Biochemist: The target is a nitroreductase family deazaflavin-dependent oxidoreductase from a Thermoleophilaceae bacterium.

Its sequence is: MEGPLPEVDPASFSSPFVQRMTKVAMSKPGTWFYMNVGARIDPFLMRVSRGRVDSGLGLMPVCVLTVKGAKSGIERRIQLVYFTDDGDPILMASSFGRPKHPAWYHNVKAASSVSLEAGGRSGRYRAVETEGAERERLYELAKQIYAGYGIYEQRASAVGRTVPVLRMK

The starting minibinder is: MTDEETMKELEKEFPPIAKEIKSLPLDKSDREILRIYVKIFIKQEKNGNDGSIGFDVGFDGFMAYLKEKKKKLKQ

The predicted pose of the binder on its target:
């Protein structure tokens, strides 16, 4: 069904209960279970089977990005966290905090439009990279959804990379 | 893929993480899990499918496990 992606308010994930559940899911037993099970399953199937939220953390809003490779022309599908700001989906190109931006970031920047799907809705969007105070505000909201974005920020900073934050219009 | 090859790829693609892992107590089964994650990443990057949240969260959990293991060994 075509239409705007469902609105996602990052503040709904900042409650102490959600944050406590996230910490519990990252506990030793939960970590061992998901690593051992996940390592045997195709990463795409693992992400899809836990699709509405991650496999032990339960509560992350996700979309599926579809974008053509800028050089190959081959269509790619990547599962990403998103939230909305003024009705626009917001995406973070964290790539675990490594020195390089993920391939999807470059492909999205090169494309005239891309597809995002969530909650049975699908829309076409153009990426606008945020900067300055807007980027900082949006990244802080992403941390409310998943504290790991703070870890990625620290790693990226250590190697001179700023994690891109894209507003999808 | 050997443990040495795994660490070389990790140092190449994830330098801050490689640095963290060198200070952590990996046993044989931990090194196997690390190798699997590195293999998955290489396949995803080759196919242009890297950067998904599912991979990131899984690996974050593994790193948290290793850090907790280190704390226990200091006692």
């Amino acid at each position: 069904m075509e239409g705007p992606l469902p609105e996602v308010d990052p503040a709904s994930f900042s409650s102490p209960f959600v944050q406590r559940m996230t910490k519990v899911a990252m506990s030793k037993p939960g970590t061992w279970f998901y690593m051992n099970v996940g390592a045997r399953i195709d990463p795409f199937l693992m992400r899809v089977s836990r699709g509405r939220v991650d496999s032990g953390l339960g509560l992350m809003p996700v979309c599926v990005l579809t974008v053509k490779g800028a050089k190959s022309g081959i269509e790619r599908r990547i599962q990403l966290v998103y939230f909305t700001d003024d009705g626009d989906p917001i995406l973070m190109a964290s790539s675990f905090g490594r020195p390089k931006h993920p391939a999807w970031y470059h492909n999205v920047k090169a494309a005239s439009s891309v597809s995002l799907e969530a909650g049975g809705r699908s829309g076409r969007y153009r990426a606008v990279e945020t900067e300055g105070a807007e980027r900082e505000r949006l990244y802080e909201l992403a941390k409310q959804i998943y504290a790991g974005y703070g870890i990625y920020e620290q790693r990226a900073s250590a190697v001179g990379r700023t994690v891109p934050v894209l507003r999808m219009k | 893929m050997t443990d040495e090859e795994t660490m070389k790829e990790l140092e190449k693609e994830f330098p801050p993480i490689a640095k963290e892992i060198k200070s952590l107590p990996l046993d044989k089964s931990d090194r196997e899990i690390l190798r699997i994650y590195v293999k998955i990443f290489i396949k995803q990057e080759k196919n242009g499918n890297d950067g998904s949240i599912g991979f990131d969260v899984g690996f974050d959990g593994f790193m948290a496990y290793l850090k907790e293991k280190k704390k226990k060994l200091k006692q």

Structural biologist: All structures and binding effects here are computed estimates that experiments would have to confirm.

Biochemist: Is changing the binder's Asp50 to Val likely to harm binding?

Structural biologist: Yes, likely very harmful. From its loop, Asp50 forms a salt bridge with target Arg98, rests against Pro102 and hydrogen-bonds to the Ala103 backbone. Valine's side chain can make neither polar interaction, which may explain why no reliable binding arrangement emerges.

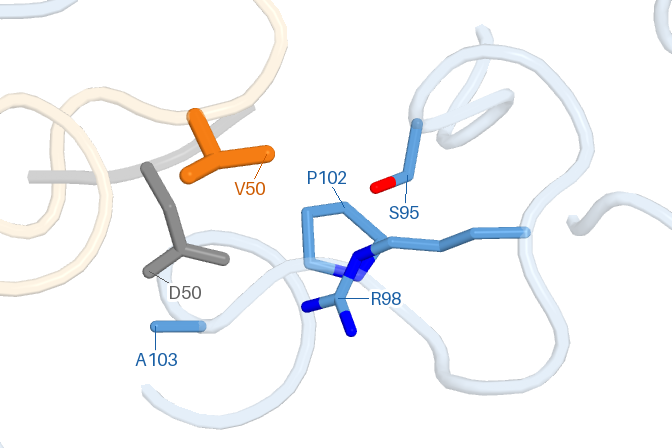
Asp50 to Val near target Arg98, Pro102 and Ala103, with the old side chain gray, the new one orange and target residues blue. Dashes in these pictures mark polar contacts in a single prediction; the text counts only contacts that most of the models share.

Biochemist: Up, down, or flat: binding after Asp30 to Phe with Asp56 to Phe?

Structural biologist: Sharply down, by prediction, with the binder's placement uncertain. Asp30 in helix 3 has no stable contact, while Asp56 in helix 4 lies against target Phe96 and Tyr152. A ring might crowd that spot, but either substitution could be responsible.

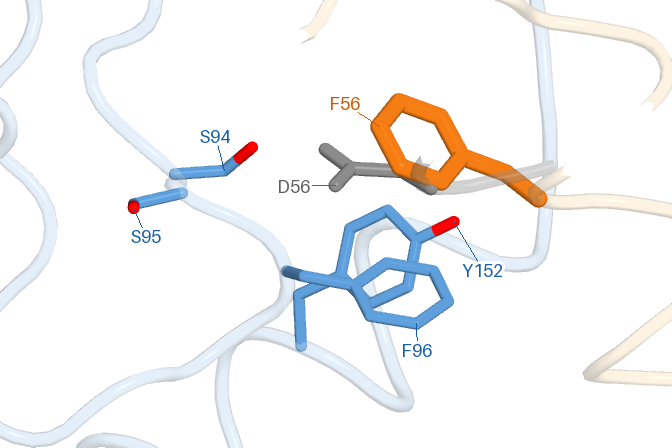
Asp56 to Phe near target Phe96 and Tyr152.

Biochemist: Would Glu13 to Val with Ile53 to Leu likely compromise the binder's hold?

Structural biologist: Yes, likely severely; no dependable complex is predicted. Valine cannot keep the salt bridge from Glu13, in helix 1, to target Arg98. Ile53, in helix 4, pairs backbones with target Gln79 and nestles against Leu80, Val81 and Tyr146, where leucine's different branching might fit poorly.

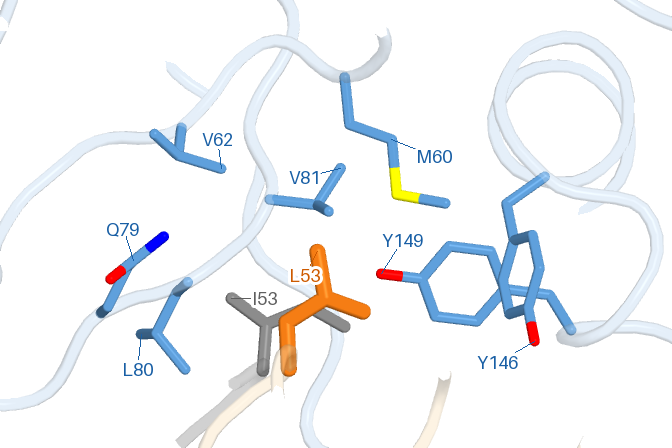
Ile53 to Leu near target Gln79, Leu80, Val81 and Tyr146.

Biochemist: Is Ile40 to Glu likely to be harmful?

Structural biologist: No, likely beneficial. Ile40 in helix 3 makes no lasting contact, whereas glutamate lies against target Trp32, which the binder's Ile33 stops touching. Perhaps its longer chain reaches the ring while its charge stays in water. This becomes the incumbent, the design to beat.

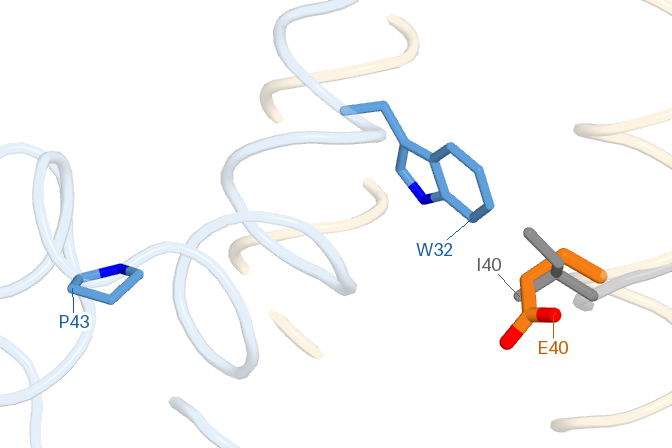
Ile40 to Glu near target Trp32 and Pro43.

Biochemist: Does binding go up, down, or stay flat after Gly54 to Leu with Asp56 to Leu?

Structural biologist: Down, in the prediction. In helix 4, Leu54 reaches target Asp42 and Met46, where glycine only grazed Met35 and Asn36. But Leu56 loses the hydrogen bond that the incumbent's Asp56 makes to the target's Phe96 backbone, and binder Ile53 loses its pairing with Gln79. The added packing seems not to repay those losses.

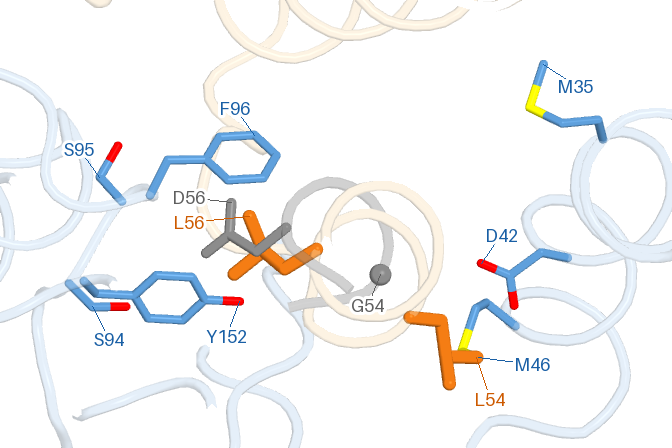
Gly54 to Leu and Asp56 to Leu near target Asp42, Met46, Phe96 and Tyr152.

Biochemist: Would Glu40 to Trp with Asp56 to Ala likely loosen the hold?

Structural biologist: Yes, it probably would. Trp40 gives up target Trp32 and only brushes Phe96. Ala56 still meets Phe96 but loses the hydrogen bond and the Tyr152 contact, and the binder's backbone pairing with Gln79 goes again. Either substitution could contribute.

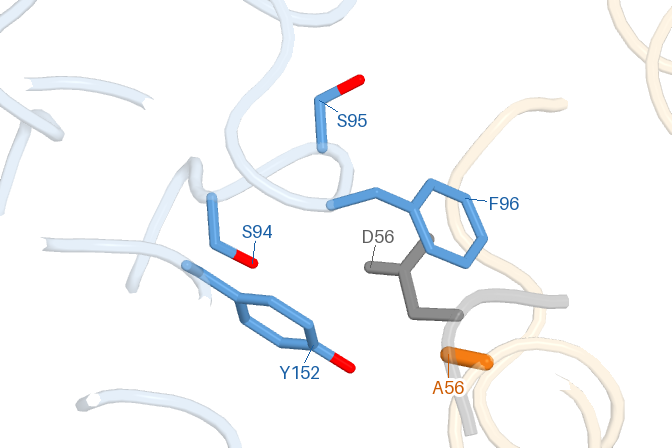
Asp56 to Ala near target Phe96 and Tyr152.

Biochemist: Is Glu32 to Lys likely to hurt?

Structural biologist: Yes, likely harmful. Neither side chain at this helix 3 position engages the target, yet binder Pro15 and Ile53 lose packing against target Pro99 and Gln79, respectively. Any effect of the charge reversal appears indirect.

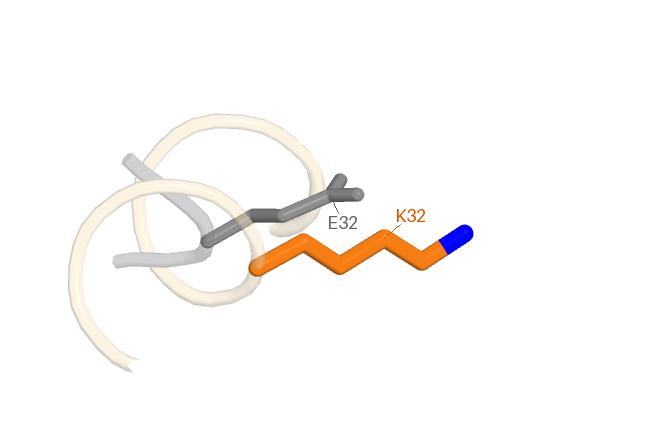
Glu32 to Lys, with no target residue near enough to draw.

Biochemist: Up, down, or flat after Glu40 to Val?

Structural biologist: Predicted binding goes down. The contact with target Trp32 disappears and nothing replaces it. Like the original isoleucine, valine branches close to the backbone and may lack the reach.

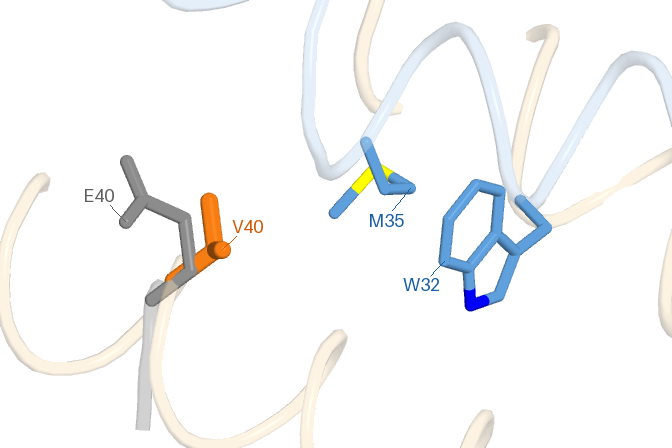
Glu40 to Val near target Trp32 and Met35.

Biochemist: Would Gln44 to Glu compromise the hold?

Structural biologist: Unlikely; the predicted hold stays about the same. Gln44 in helix 3 only skims target Asn36, and glutamate finds no regular partner, so little seems at stake. The incumbent stays.

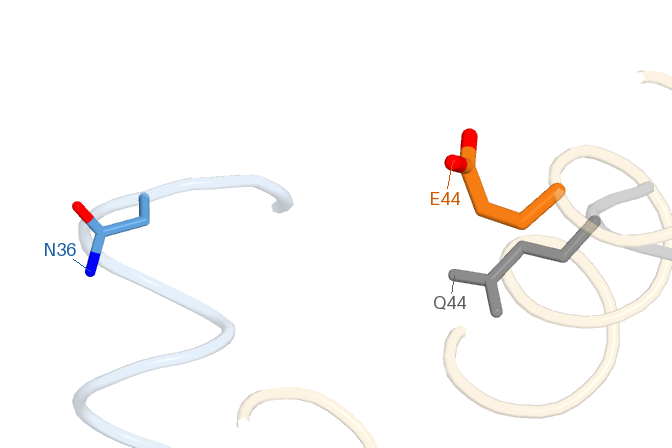
Gln44 to Glu near target Asn36.

Biochemist: Is Ile17 to Val with Ser52 to Asn likely to be harmful?

Structural biologist: No, likely beneficial, and both carry forward. Val17 in helix 2 keeps isoleucine's contacts with target Phe96 and Arg155, and loop residue Asn52, like serine, only grazes Ile78 and Gln79. Binder Asp60 gains contact with Phe96 while Asp56 leaves Tyr152. That suggests subtle resettling, attributable to neither substitution alone.

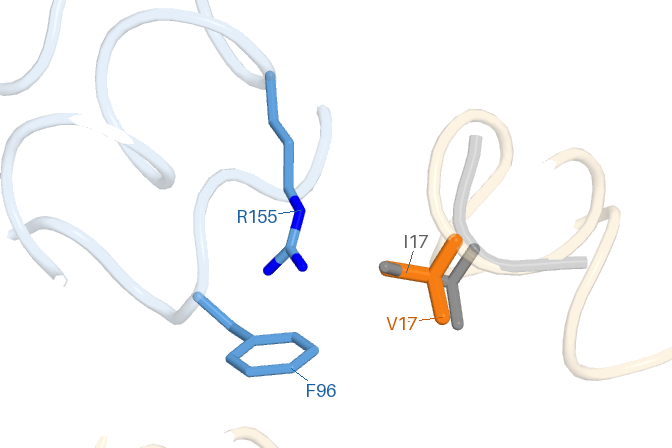
Ile17 to Val near target Phe96 and Arg155.

Biochemist: Which way does binding go after Glu13 to Asp with Phe41 to Leu?

Structural biologist: Down, as modelled. Glu13 forms a salt bridge with target Arg98, and Phe41 in helix 3 lies against that same arginine. Both replacements hardly reach it. Aspartate keeps the charge and leucine the hydrophobicity, so length and shape probably matter.

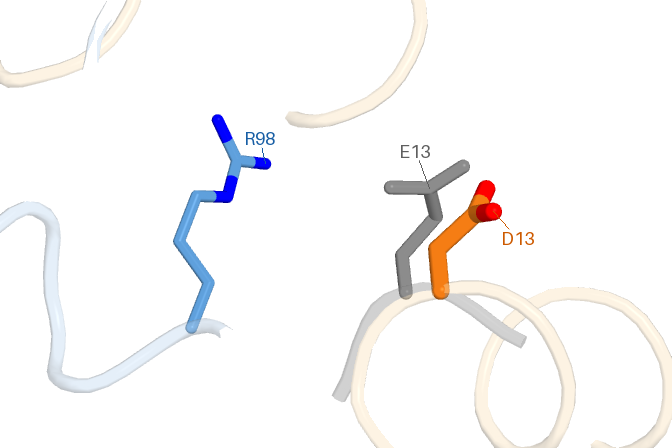
Glu13 to Asp near target Arg98.

Biochemist: Would Pro16 to Val likely weaken the hold?

Structural biologist: Unlikely; the hold would probably tighten, making this the incumbent. Pro16 in helix 2 touches target Arg155 and Val159, and valine keeps only Arg155. Contacts don't explain the gain, though restoring a backbone NH might suit the helix.

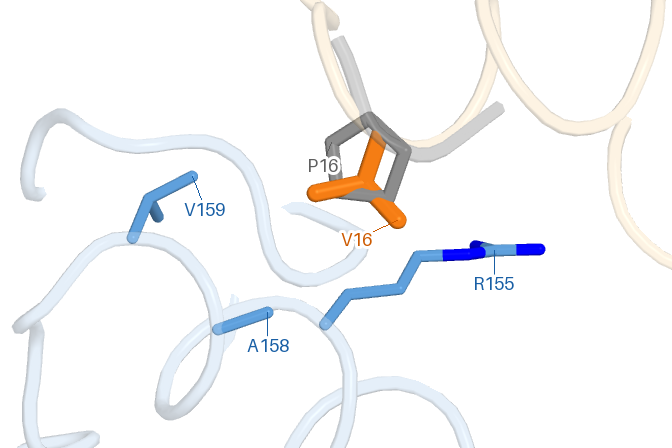
Pro16 to Val near target Arg155, Ala158 and Val159.

Biochemist: Is Tyr37 to Phe with Gly58 to Ala likely to harm binding?

Structural biologist: No, likely beneficial, and both are kept. Tyr37 in helix 3 rests on target Met35, and Gly58 in helix 4 brushes Thr31 and Met35, yet neither replacement contacts the target consistently. Alanine may stabilize its helix, but the cause is unresolved.

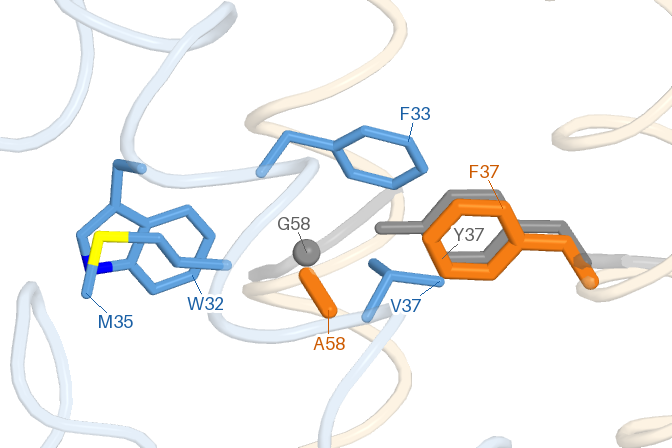
Tyr37 to Phe and Gly58 to Ala near target Trp32, Phe33 and Met35.

Biochemist: Up, down, or flat after Asn49 to Asp with Phe59 to Met?

Structural biologist: Essentially flat, by prediction, so neither is kept. Loop residue 49 stays on the fringe of target Arg76 and Ile78, and Met59 in helix 4 covers Phe96 as phenylalanine does. Binder Asp50 regains a salt bridge with Arg98 while Glu13 loses a backbone hydrogen bond to it, possibly an even trade.

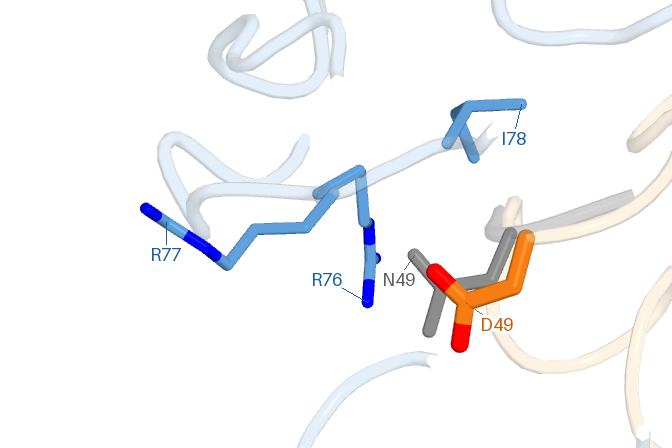
Asn49 to Asp near target Arg76, Arg77 and Ile78.

Biochemist: Would Asp30 to Tyr with Ile53 to Phe compromise the hold?

Structural biologist: Yes, likely by a wide margin. Position 30 remains out of contact. Phe53 keeps the backbone pairing with target Gln79 and the Val81 contact, but packs against Met60 and Tyr146 instead of Gln79 and Leu80. Binder Glu13 also loses its backbone bond to Arg98. The ring may fit badly, though Tyr30 could share the blame.

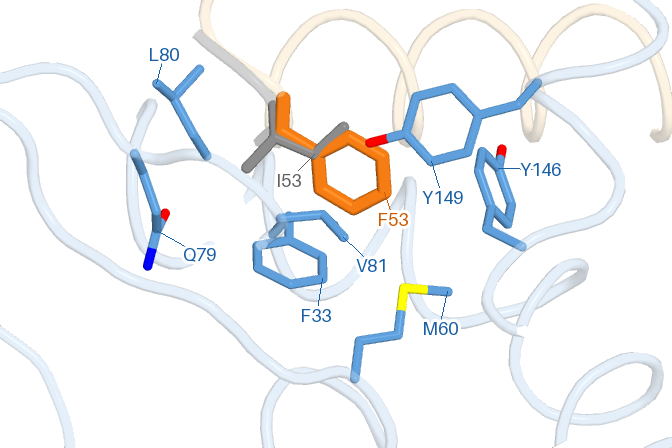
Ile53 to Phe near target Met60, Gln79, Leu80, Val81 and Tyr146.

Biochemist: Is Ile33 to Met with Asp56 to Phe likely to be harmful?

Structural biologist: Yes, likely harmful. Met33 in helix 3 reaches target Trp32, and Phe56 adds Ser95 to aspartate's Phe96 contact, while binder Glu13 again loses its backbone bond to Arg98. Burying more surface seems insufficient, and position 56 may prefer a small polar group.

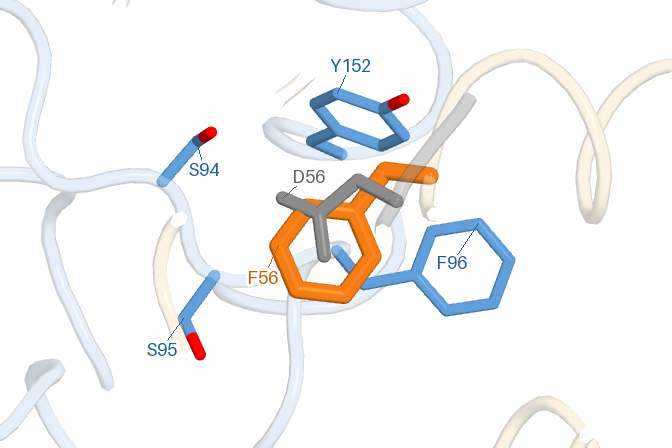
Asp56 to Phe near target Ser95 and Phe96.

Biochemist: And Gln44 to Glu on the present incumbent: up, down, or flat?

Structural biologist: Predicted to be about flat. Neither side chain has a stable target partner, and a new contact between binder Asn52 and target Gln79 makes no evident difference. The incumbent stands.

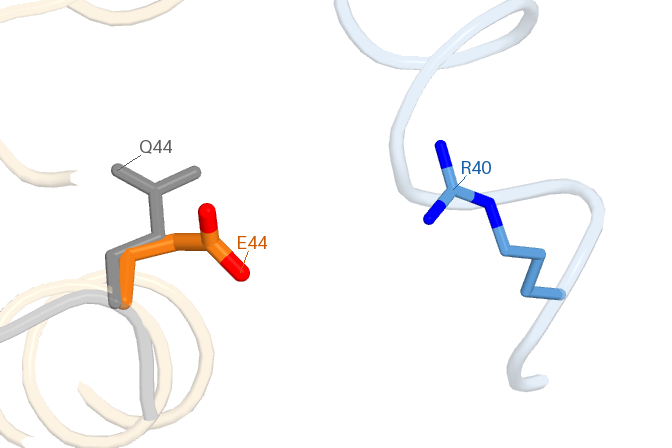
Gln44 to Glu near target Arg40.

Biochemist: Which design comes out best?

Structural biologist: The one carrying Pro16 to Val, Ile17 to Val, Tyr37 to Phe, Ile40 to Glu, Ser52 to Asn and Gly58 to Ala. It is predicted to bind far better than the start, with a confidently modelled interface.

Its sequence is: MTDEETMKELEKEFPVVAKEIKSLPLDKSDREILRIFVKEFIKQEKNGNDGNIGFDVAFDGFMAYLKEKKKKLKQ

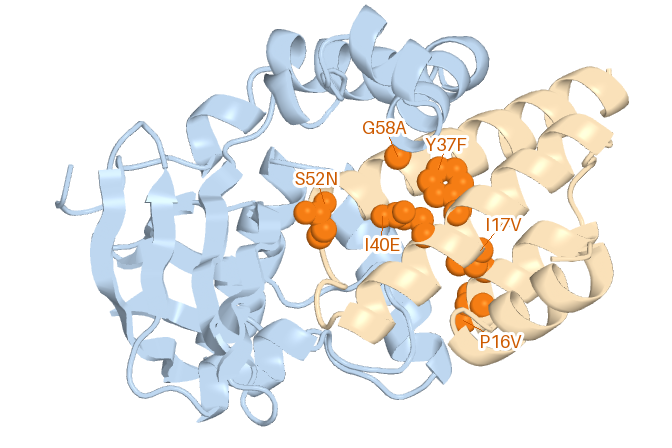
The final complex, with the target pale blue, the binder pale orange and side chains differing from the start as orange spheres.

Biochemist: What does this target want from a binder?

Structural biologist: The predictions favor acidic side chains with enough reach for its basic residues: binder Glu13 for Arg98, Glu45 for Arg98 and Lys100, and Glu20 for Arg155. Binder Asp50 hydrogen-bonds to the target's Ala103 backbone, and Asp60 to Tyr146 and Tyr152.

They also favor hydrophobic packing: binder Phe14, Val17 and Phe59 around target Phe96, Phe41 against Arg98, Val16 against Arg155, and Ile53 against Leu80 and Val81, its backbone paired with Gln79. Glutamate is the best residue tried at binder position 40, although its Trp32 contact does not persist in the final model.

They disfavor valine at binder position 50 and lysine at 32. Designs that shorten Glu13, replace Ile53, put rings at 30 or make Asp56 nonpolar also fare worse, though always with a second substitution present. Extra hydrophobic contact is no assurance of better predicted binding, particularly when polar bonds are lost.